Interviewer: How does a small binder grip a surface where greasy side chains lie among charged ones? That is the problem posed by this site on a ribosomal protein eL8/eL30/eS12/Gadd45 domain-containing protein from Desulfitibacter.

The target sequence is: MNENDVYNYLGIAQRAGKIVSGENTLLSKGNFNRYMLLVIATDASEAVKKRFVNKAINNKVEYLLFGDKEKLGLSIGKSPRTVLALIDRNLSQKIEELIGGEV

Our starting 82-residue minibinder is: MEKPKKMSKEDFEYKKQVYEHFKSLDPKRPYSKFIYKQFKLFIYETYKKFKKKGIKLTEEEKELFKKMLELLKEMKEKLKKQ

Backbone model:
Amino acid sequence: MNENDVYNYLGIAQRAGKIVSGENTLLSKGNFNRYMLLVIATDASEAVKKRFVNKAINNKVEYLLFGDKEKLGLSIGKSPRTVLALIDRNLSQKIEELIGGEV
Amino acid sequence: MEKPKKMSKEDFEYKKQVYEHFKSLDPKRPYSKFIYKQFKLFIYETYKKFKKKGIKLTEEEKELFKKMLELLKEMKEKLKKQ
Repeated sequence: MNENDVYNYLGIAQRAGKIVSGENTLLSKGNFNRYMLLVIATDASEAVKKRFVNKAINNKVEYLLFGDKEKLGLSIGKSPRTVLALIDRNLSQKIEELIGGEV
Repeated sequence: MEKPKKMSKEDFEYKKQVYEHFKSLDPKRPYSKFIYKQFKLFIYETYKKFKKKGIKLTEEEKELFKKMLELLKEMKEKLKKQ
């Protein structure tokens, strides 16, 4: 698996309007269960990881610990991001296949 | 704020909650490599943090880690059979 492929798909998803990013935005934008995949930076604080992992589990949203804040932000043309959410099933599935090694 | 040298009660309950989540996934279904890798990463980061910080595990923490490792082994075995 090439890490850059995941970042490239995140960029595609952002340009398609399928990314919600930022801790406050994700917590404030209504139903959390609308997200198909939550991506949490591996260098996020333990408090942030706990908060969003718990939220994902409680809302039956899949999550992924991946990359770092700076690269996640860069992939979608923004400042560092600790957390992103995909709202598109097909793009989420492709990312999961890349991480799991199913091509 | 400094990371605790000993796992707090809240951190322990969080780790247990994540374990219960992964345990609740139907063991009769094939596990995806994605799910296995996510759980493996969770276990590894938890263990590395305790080992690096010199945290001594309580008996409850030891038992939880034993259960996590057993579940991970079951996931790996089922992935081989797919």

Designer: Every structure and outcome here is computed, with no experiment behind it. Two binder helices meet the target. Each variant is compared with the parent, the best design so far, and all substitutions are in the binder.

Interviewer: Start with Lys15Arg and Gln17Met, on the first helix. The old residues only graze target Glu46 and Asn54, respectively.

Designer: Predicted binding is stronger, and this becomes the parent. Arg15 forms a salt bridge with target Glu46, while Met17 lies against target Asn54 and Ile57. Either the charge pair or the nonpolar contact could be responsible.

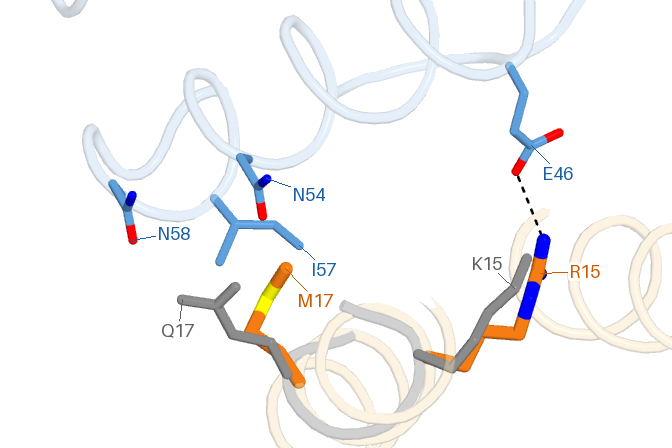
Lys15Arg and Gln17Met near target Glu46, Asn54 and Ile57, with old side chains gray, new ones orange and target residues blue. The close-ups each come from a single predicted structure, whose polar contacts are dashed; the text counts only contacts that most of the models share.

Interviewer: Tyr14 rests on target Lys50, Val53 and Asn54. What does Tyr14Gln do?

Designer: It weakens predicted binding. Gln14 hydrogen-bonds to target Asn54 but leaves Val53, which suggests that nonpolar cover is worth more here than a polar bond.

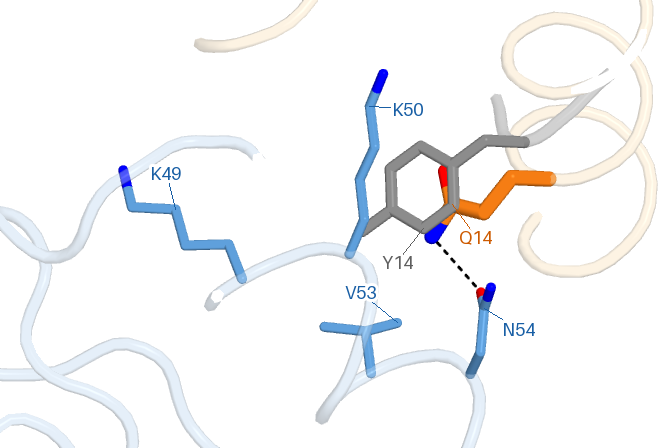
Tyr14Gln beside target Lys50, Val53 and Asn54.

Interviewer: And His21Phe with Lys37Leu? His21 touches target Ile57; Lys37, on the second helix, meets target Gly100 and hydrogen-bonds to the Ile99 backbone.

Designer: Predicted binding is far weaker, with no reliable pose. Leucine's side chain cannot make that hydrogen bond, though Phe21 may also be at fault.

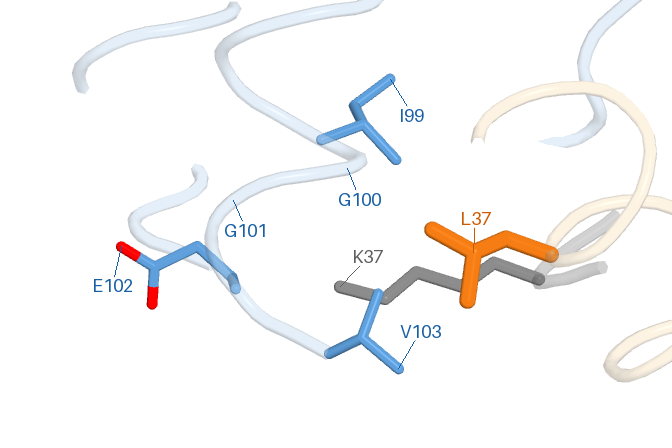
Lys37Leu near target Ile99 and Gly100.

Interviewer: Consider Asp11Gly and Lys49Tyr. Asp11 pairs with target Lys50 but sits near target Glu46, and binder Lys49 is close to target Lys50.

Designer: Together they strengthen predicted binding, and both are kept. Gly11 hardly reaches target Glu46, Tyr49 leans on it, and binder Glu10 and Glu13 now form salt bridges with target Lys50. Relief of like-charge repulsion probably helps.

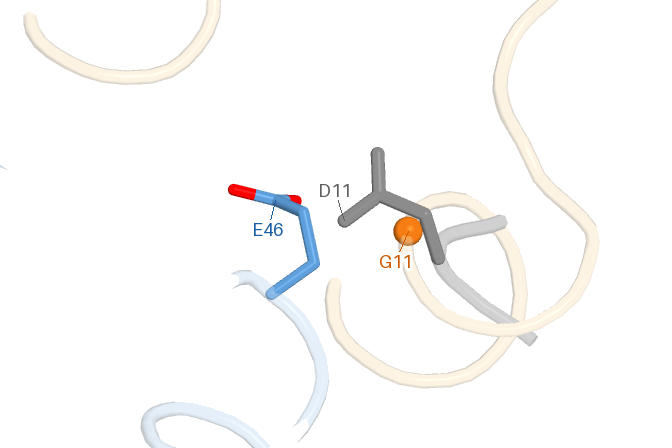
Asp11Gly near target Glu46, with the old binder laid onto the new pose.

Interviewer: What about Tyr14Phe with Lys33Arg? Tyr14 now covers target Lys49, Lys50 and Val53, and Lys33 touches target Gly100 and Val103.

Designer: Predicted binding is about the same, so the parent stays. Phe14 adds target Leu65 and Arg33 bonds to the target Gly100 backbone, but binder Glu10 loses its salt bridge. These may cancel.

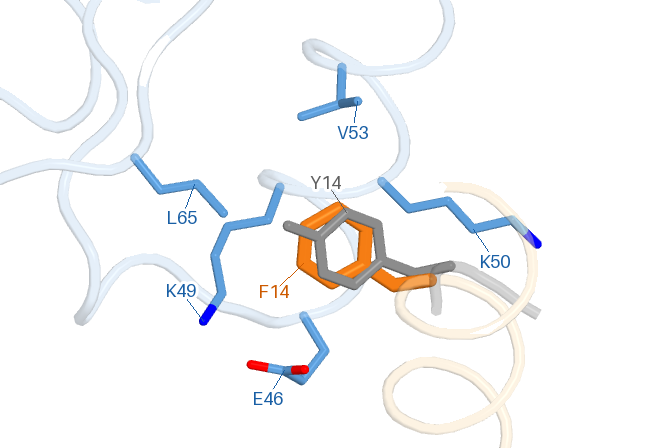
Tyr14Phe among target Lys49, Lys50, Val53 and Leu65.

Interviewer: Take Val18Asp and Lys37Glu. Val18 just brushes target Val53 and Tyr63; Lys37 lies on target Ile99 and Gly100.

Designer: The result is much weaker predicted binding, and no trustworthy pose. Asp18 would put a charge by a nonpolar patch, and Glu37 would face backbone carbonyls. Either could be costly.

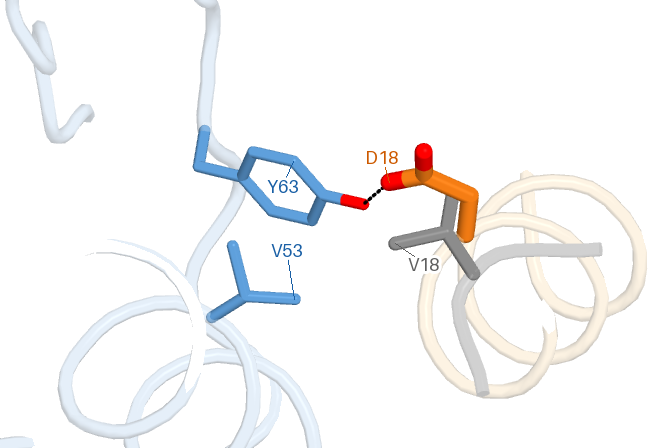
Val18Asp beside target Val53 and Tyr63.

Interviewer: And Gly11Ile, Tyr14His, Val18Trp and Lys37Trp together? The old residues face target Glu46, the Lys50 region, Val53 and Ile99, respectively.

Designer: Predicted binding is far weaker, and the binder finds no convincing position. Added bulk may crowd the interface, but no single substitution can be blamed.

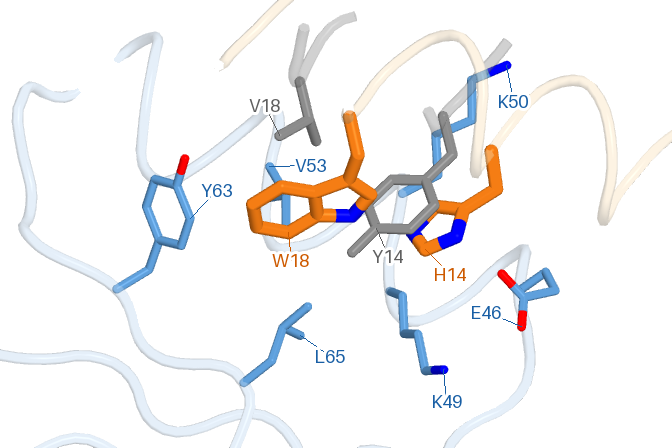
Tyr14His and Val18Trp near target Lys50, Val53 and Tyr63.

Interviewer: How do Met17Lys and Lys33Asp fare? Met17 spans target Lys50, Val53 and Asn54, while Lys33 meets target Gly100 and Val103.

Designer: They give weaker predicted binding. Lys17 trades that packing for a hydrogen bond to target Asn58, and Asp33 keeps only Gly100. Lost nonpolar contact is a plausible cause.

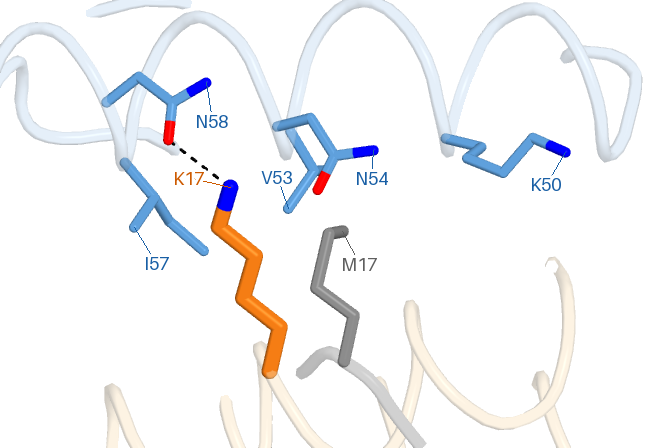
Met17Lys near target Lys50, Val53, Asn54 and Asn58.

Interviewer: Now Tyr14Leu alone, replacing the ring on target Lys49, Lys50 and Val53.

Designer: Predicted binding is far stronger, making this the parent. Leu14 keeps those partners, binder Met17 regains target Ile57, and binder His21 packs against and hydrogen-bonds to target Tyr63. Leucine suits valine and the carbon stems of lysines, and may let the helix settle better.

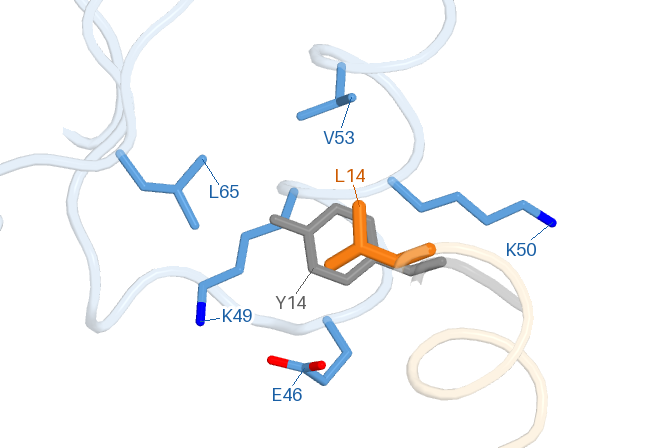
Tyr14Leu against target Lys49, Lys50 and Val53.

Interviewer: What of Arg15Lys, Met17Phe, Glu45Val and Tyr49Phe? Arg15 and Tyr49 engage target Glu46, and Met17 reaches from target Lys50 to Ile57. Glu45 touches target Thr42 and Leu65 and pairs with target Lys49.

Designer: Far weaker binding is predicted, without a dependable pose. A rigid ring may fit poorly where methionine bends, or lost salt bridges may matter; the effects cannot be separated.

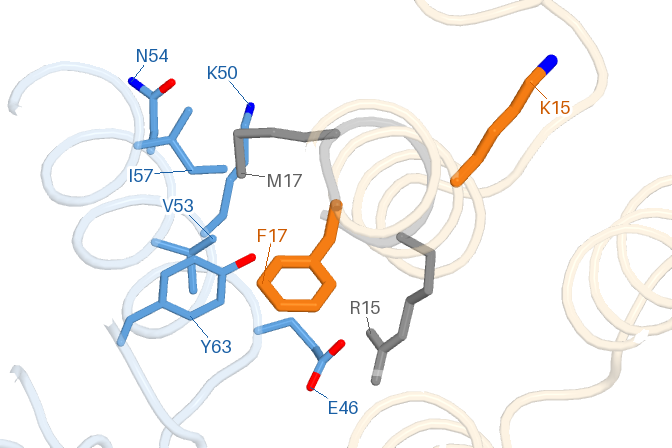
Met17Phe and Arg15Lys near target Glu46, Val53 and Ile57, with the variant laid onto the parent's pose.

Interviewer: Next come Glu10Trp and Gly11Glu. Glu10 sits on target Glu46 and Ala47, and Gly11 skims that same Glu46.

Designer: Predicted binding becomes much weaker. Trp10 lies on target Lys50, whose salt bridge with binder Glu13 disappears. Glu11 brings negative charge near target Glu46, where repulsion and crowding seem likely.

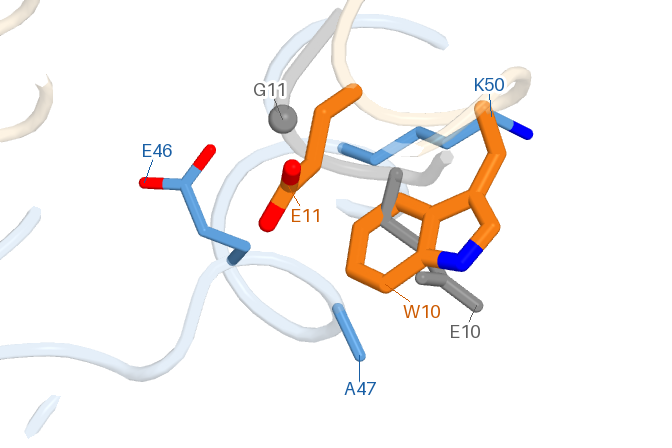
Glu10Trp and Gly11Glu by target Glu46, Ala47 and Lys50.

Interviewer: And Met7Leu, Glu10Asp, Lys33Arg and Glu45Ser? Met7, in a loop, has no steady contact. Glu10 touches target Glu46 and Ala47, and Lys33 target Gly100. Glu45 pairs with target Lys49 but lies near target Glu46.

Designer: This variant has stronger predicted binding, and everything carries forward. Asp10 makes a salt bridge with target Lys50, Arg33 bonds to the target Gly100 backbone, and Leu7 grazes target Glu46. Ser45 stays on target Thr42, giving up both the charge pair and the repulsion. Binder Phe34 and Gln38 also reach target Glu62. Better charge placement may explain it, though the credit cannot be divided.

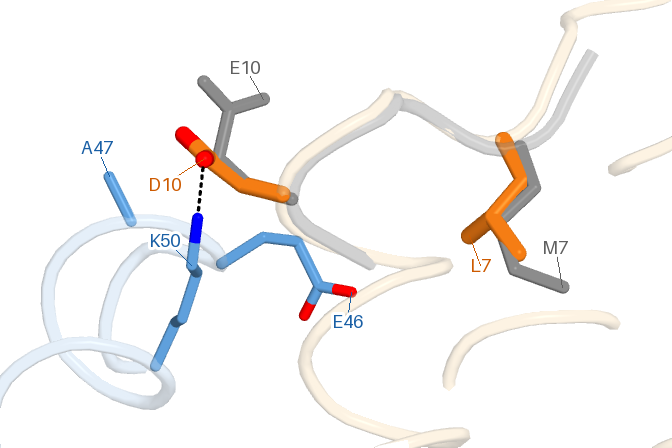
Glu10Asp and Met7Leu near target Glu46, Ala47 and Lys50.

Interviewer: Val18 scarcely meets target Val53 and Tyr63. What happens with Val18Leu?

Designer: Predicted binding is weaker. Leu18 packs against both, but binder Lys37 and Gln38 lose hydrogen bonds to target Ile99 and Glu62. The extra bulk may push the second helix out of place.

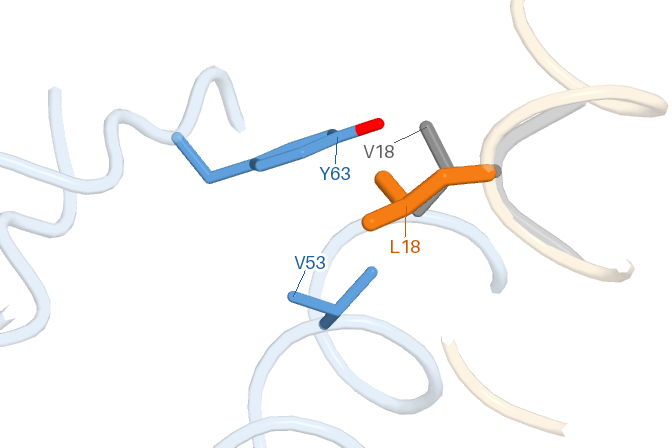
Val18Leu beside target Val53 and Tyr63.

Interviewer: And Leu14Phe, where leucine covers target Lys49, Lys50 and Val53?

Designer: There is little change in predicted binding, and Leu14 stays. Phe14 adds target Leu65 as binder Phe42 loses it, perhaps an even trade. The contacts do not explain why phenylalanine matches leucine here yet, alongside Lys33Arg, only matched tyrosine earlier.

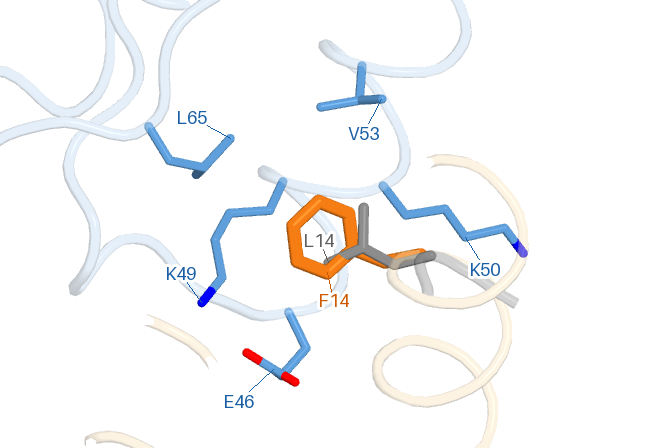
Leu14Phe among target Lys49, Lys50, Val53 and Leu65.

Interviewer: What does Gly11Tyr do on its own? The glycine is hardly in contact with target Glu46.

Designer: It makes predicted binding far weaker. Tyr11 presses on target Glu46, while binder Asp10 and Glu13 lose their packing against target Lys50. A large side chain here seems to prop the helix away.

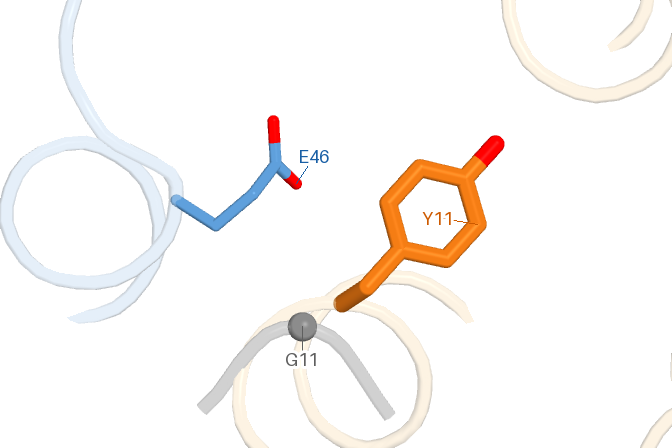
Gly11Tyr next to target Glu46.

Interviewer: Consider Asp10Tyr with Gly11Arg. Asp10 touches target Glu46 and Ala47 and pairs with Lys50; Gly11 borders target Glu46.

Designer: Much weaker binding is predicted. Tyr10 keeps only target Ala47, Arg11 rests on target Glu46, and binder His21 loses target Tyr63. Even opposite charge does not rescue this pair, consistent with a shortage of room.

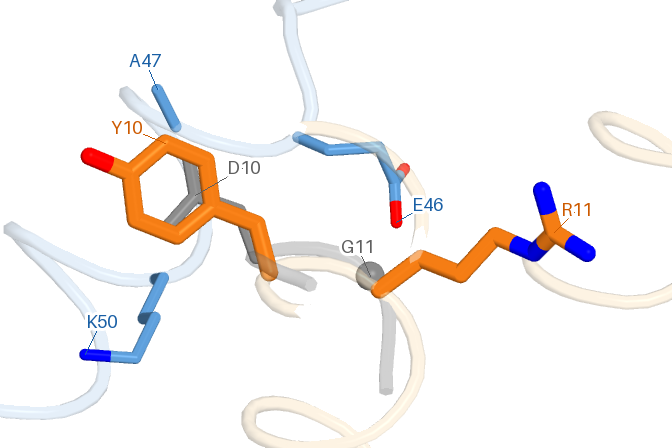
Asp10Tyr and Gly11Arg near target Glu46, Ala47 and Lys50.

Interviewer: How about Leu7Ile and Val18Ile? Leu7 lightly touches target Glu46, as Val18 does target Val53 and Tyr63.

Designer: Predicted binding comes out weaker. Ile7 has no steady partner, and Ile18 packs on both of valine's neighbors. The second helix loses the same hydrogen bonds as with Leu18, again suggesting crowding.

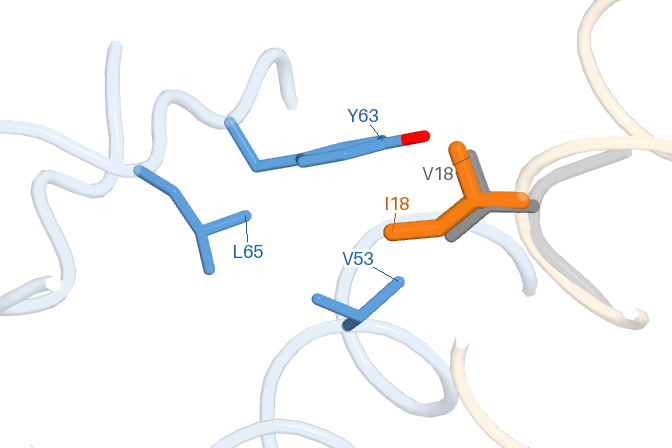
Val18Ile beside target Val53 and Tyr63.

Interviewer: Take Asp10Leu, Leu14Glu, Ile35Gln and Lys37Asn. Asp10 pairs with target Lys50, Leu14 covers target Val53, Ile35 brushes target Glu62, and Lys37 bonds to the target Ile99 backbone.

Designer: No credible pose emerges, and predicted binding is far weaker. Removing a salt bridge, charging a nonpolar contact and shortening Lys37 could each contribute.

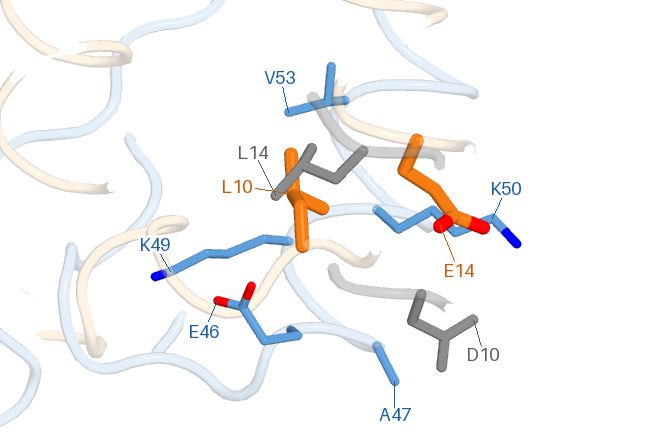
Asp10Leu and Leu14Glu near target Glu46, Lys50 and Val53, with the variant laid onto the parent's pose.

Interviewer: And Ser8Asn with Tyr49Phe? Ser8 grazes target Glu46, and Tyr49 leans on it.

Designer: Predicted binding is essentially unchanged, so the parent stands. Both new residues keep the old contacts, suggesting that the tyrosine hydroxyl is dispensable.

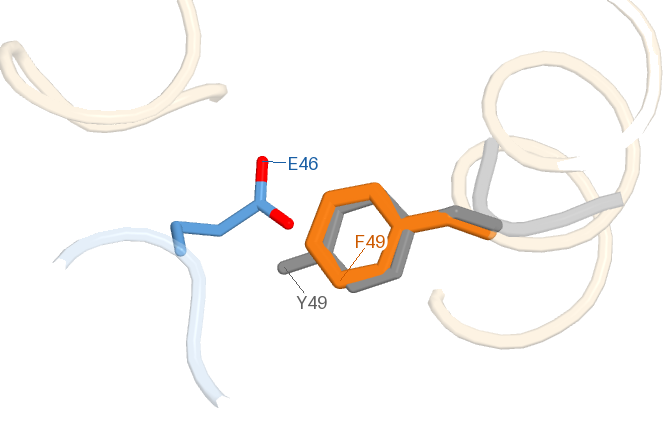
Tyr49Phe against target Glu46.

Interviewer: Which design is best overall?

Designer: The one carrying Met7Leu, Glu10Asp, Asp11Gly, Tyr14Leu, Lys15Arg, Gln17Met, Lys33Arg, Glu45Ser and Lys49Tyr. Its modelled interface is confident, and its predicted binding is far stronger than at the start.

Its sequence is: MEKPKKLSKDGFELRKMVYEHFKSLDPKRPYSRFIYKQFKLFIYSTYKYFKKKGIKLTEEEKELFKKMLELLKEMKEKLKKQ

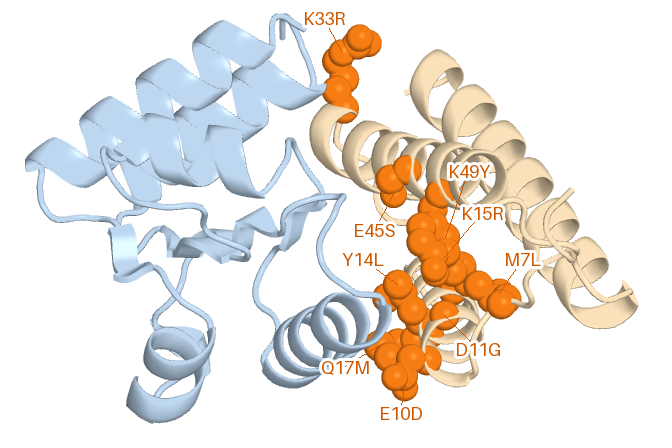
The final complex, with the target pale blue, the binder pale orange and side chains that differ from the start as orange spheres.

Interviewer: So what does this target want from a binder?

Designer: The predictions favor a nonpolar center with matched charges around it. On the first helix, that means leucine or phenylalanine at 14 and methionine at 17 over target Val53 and its neighbors, with His21 against target Tyr63. Binder Asp10 and Glu13 pair with target Lys50, and binder Arg15 with target Glu46.

On the second helix, the favored design has Arg33 and Lys37 bonding to the target backbone at Gly100 and Ile99, and Gln38 to target Glu62. Binder Phe34, Leu41 and Phe42 supply nonpolar packing, though they are never varied, and either tyrosine or phenylalanine serves at 49.

The predictions disfavor a polar residue at binder position 14, bulk at 11 and anything larger than valine at 18. Every variant replacing Lys37 also loses its pose, although always alongside other substitutions. At this site, a new contact appears worthwhile only if both helices stay seated.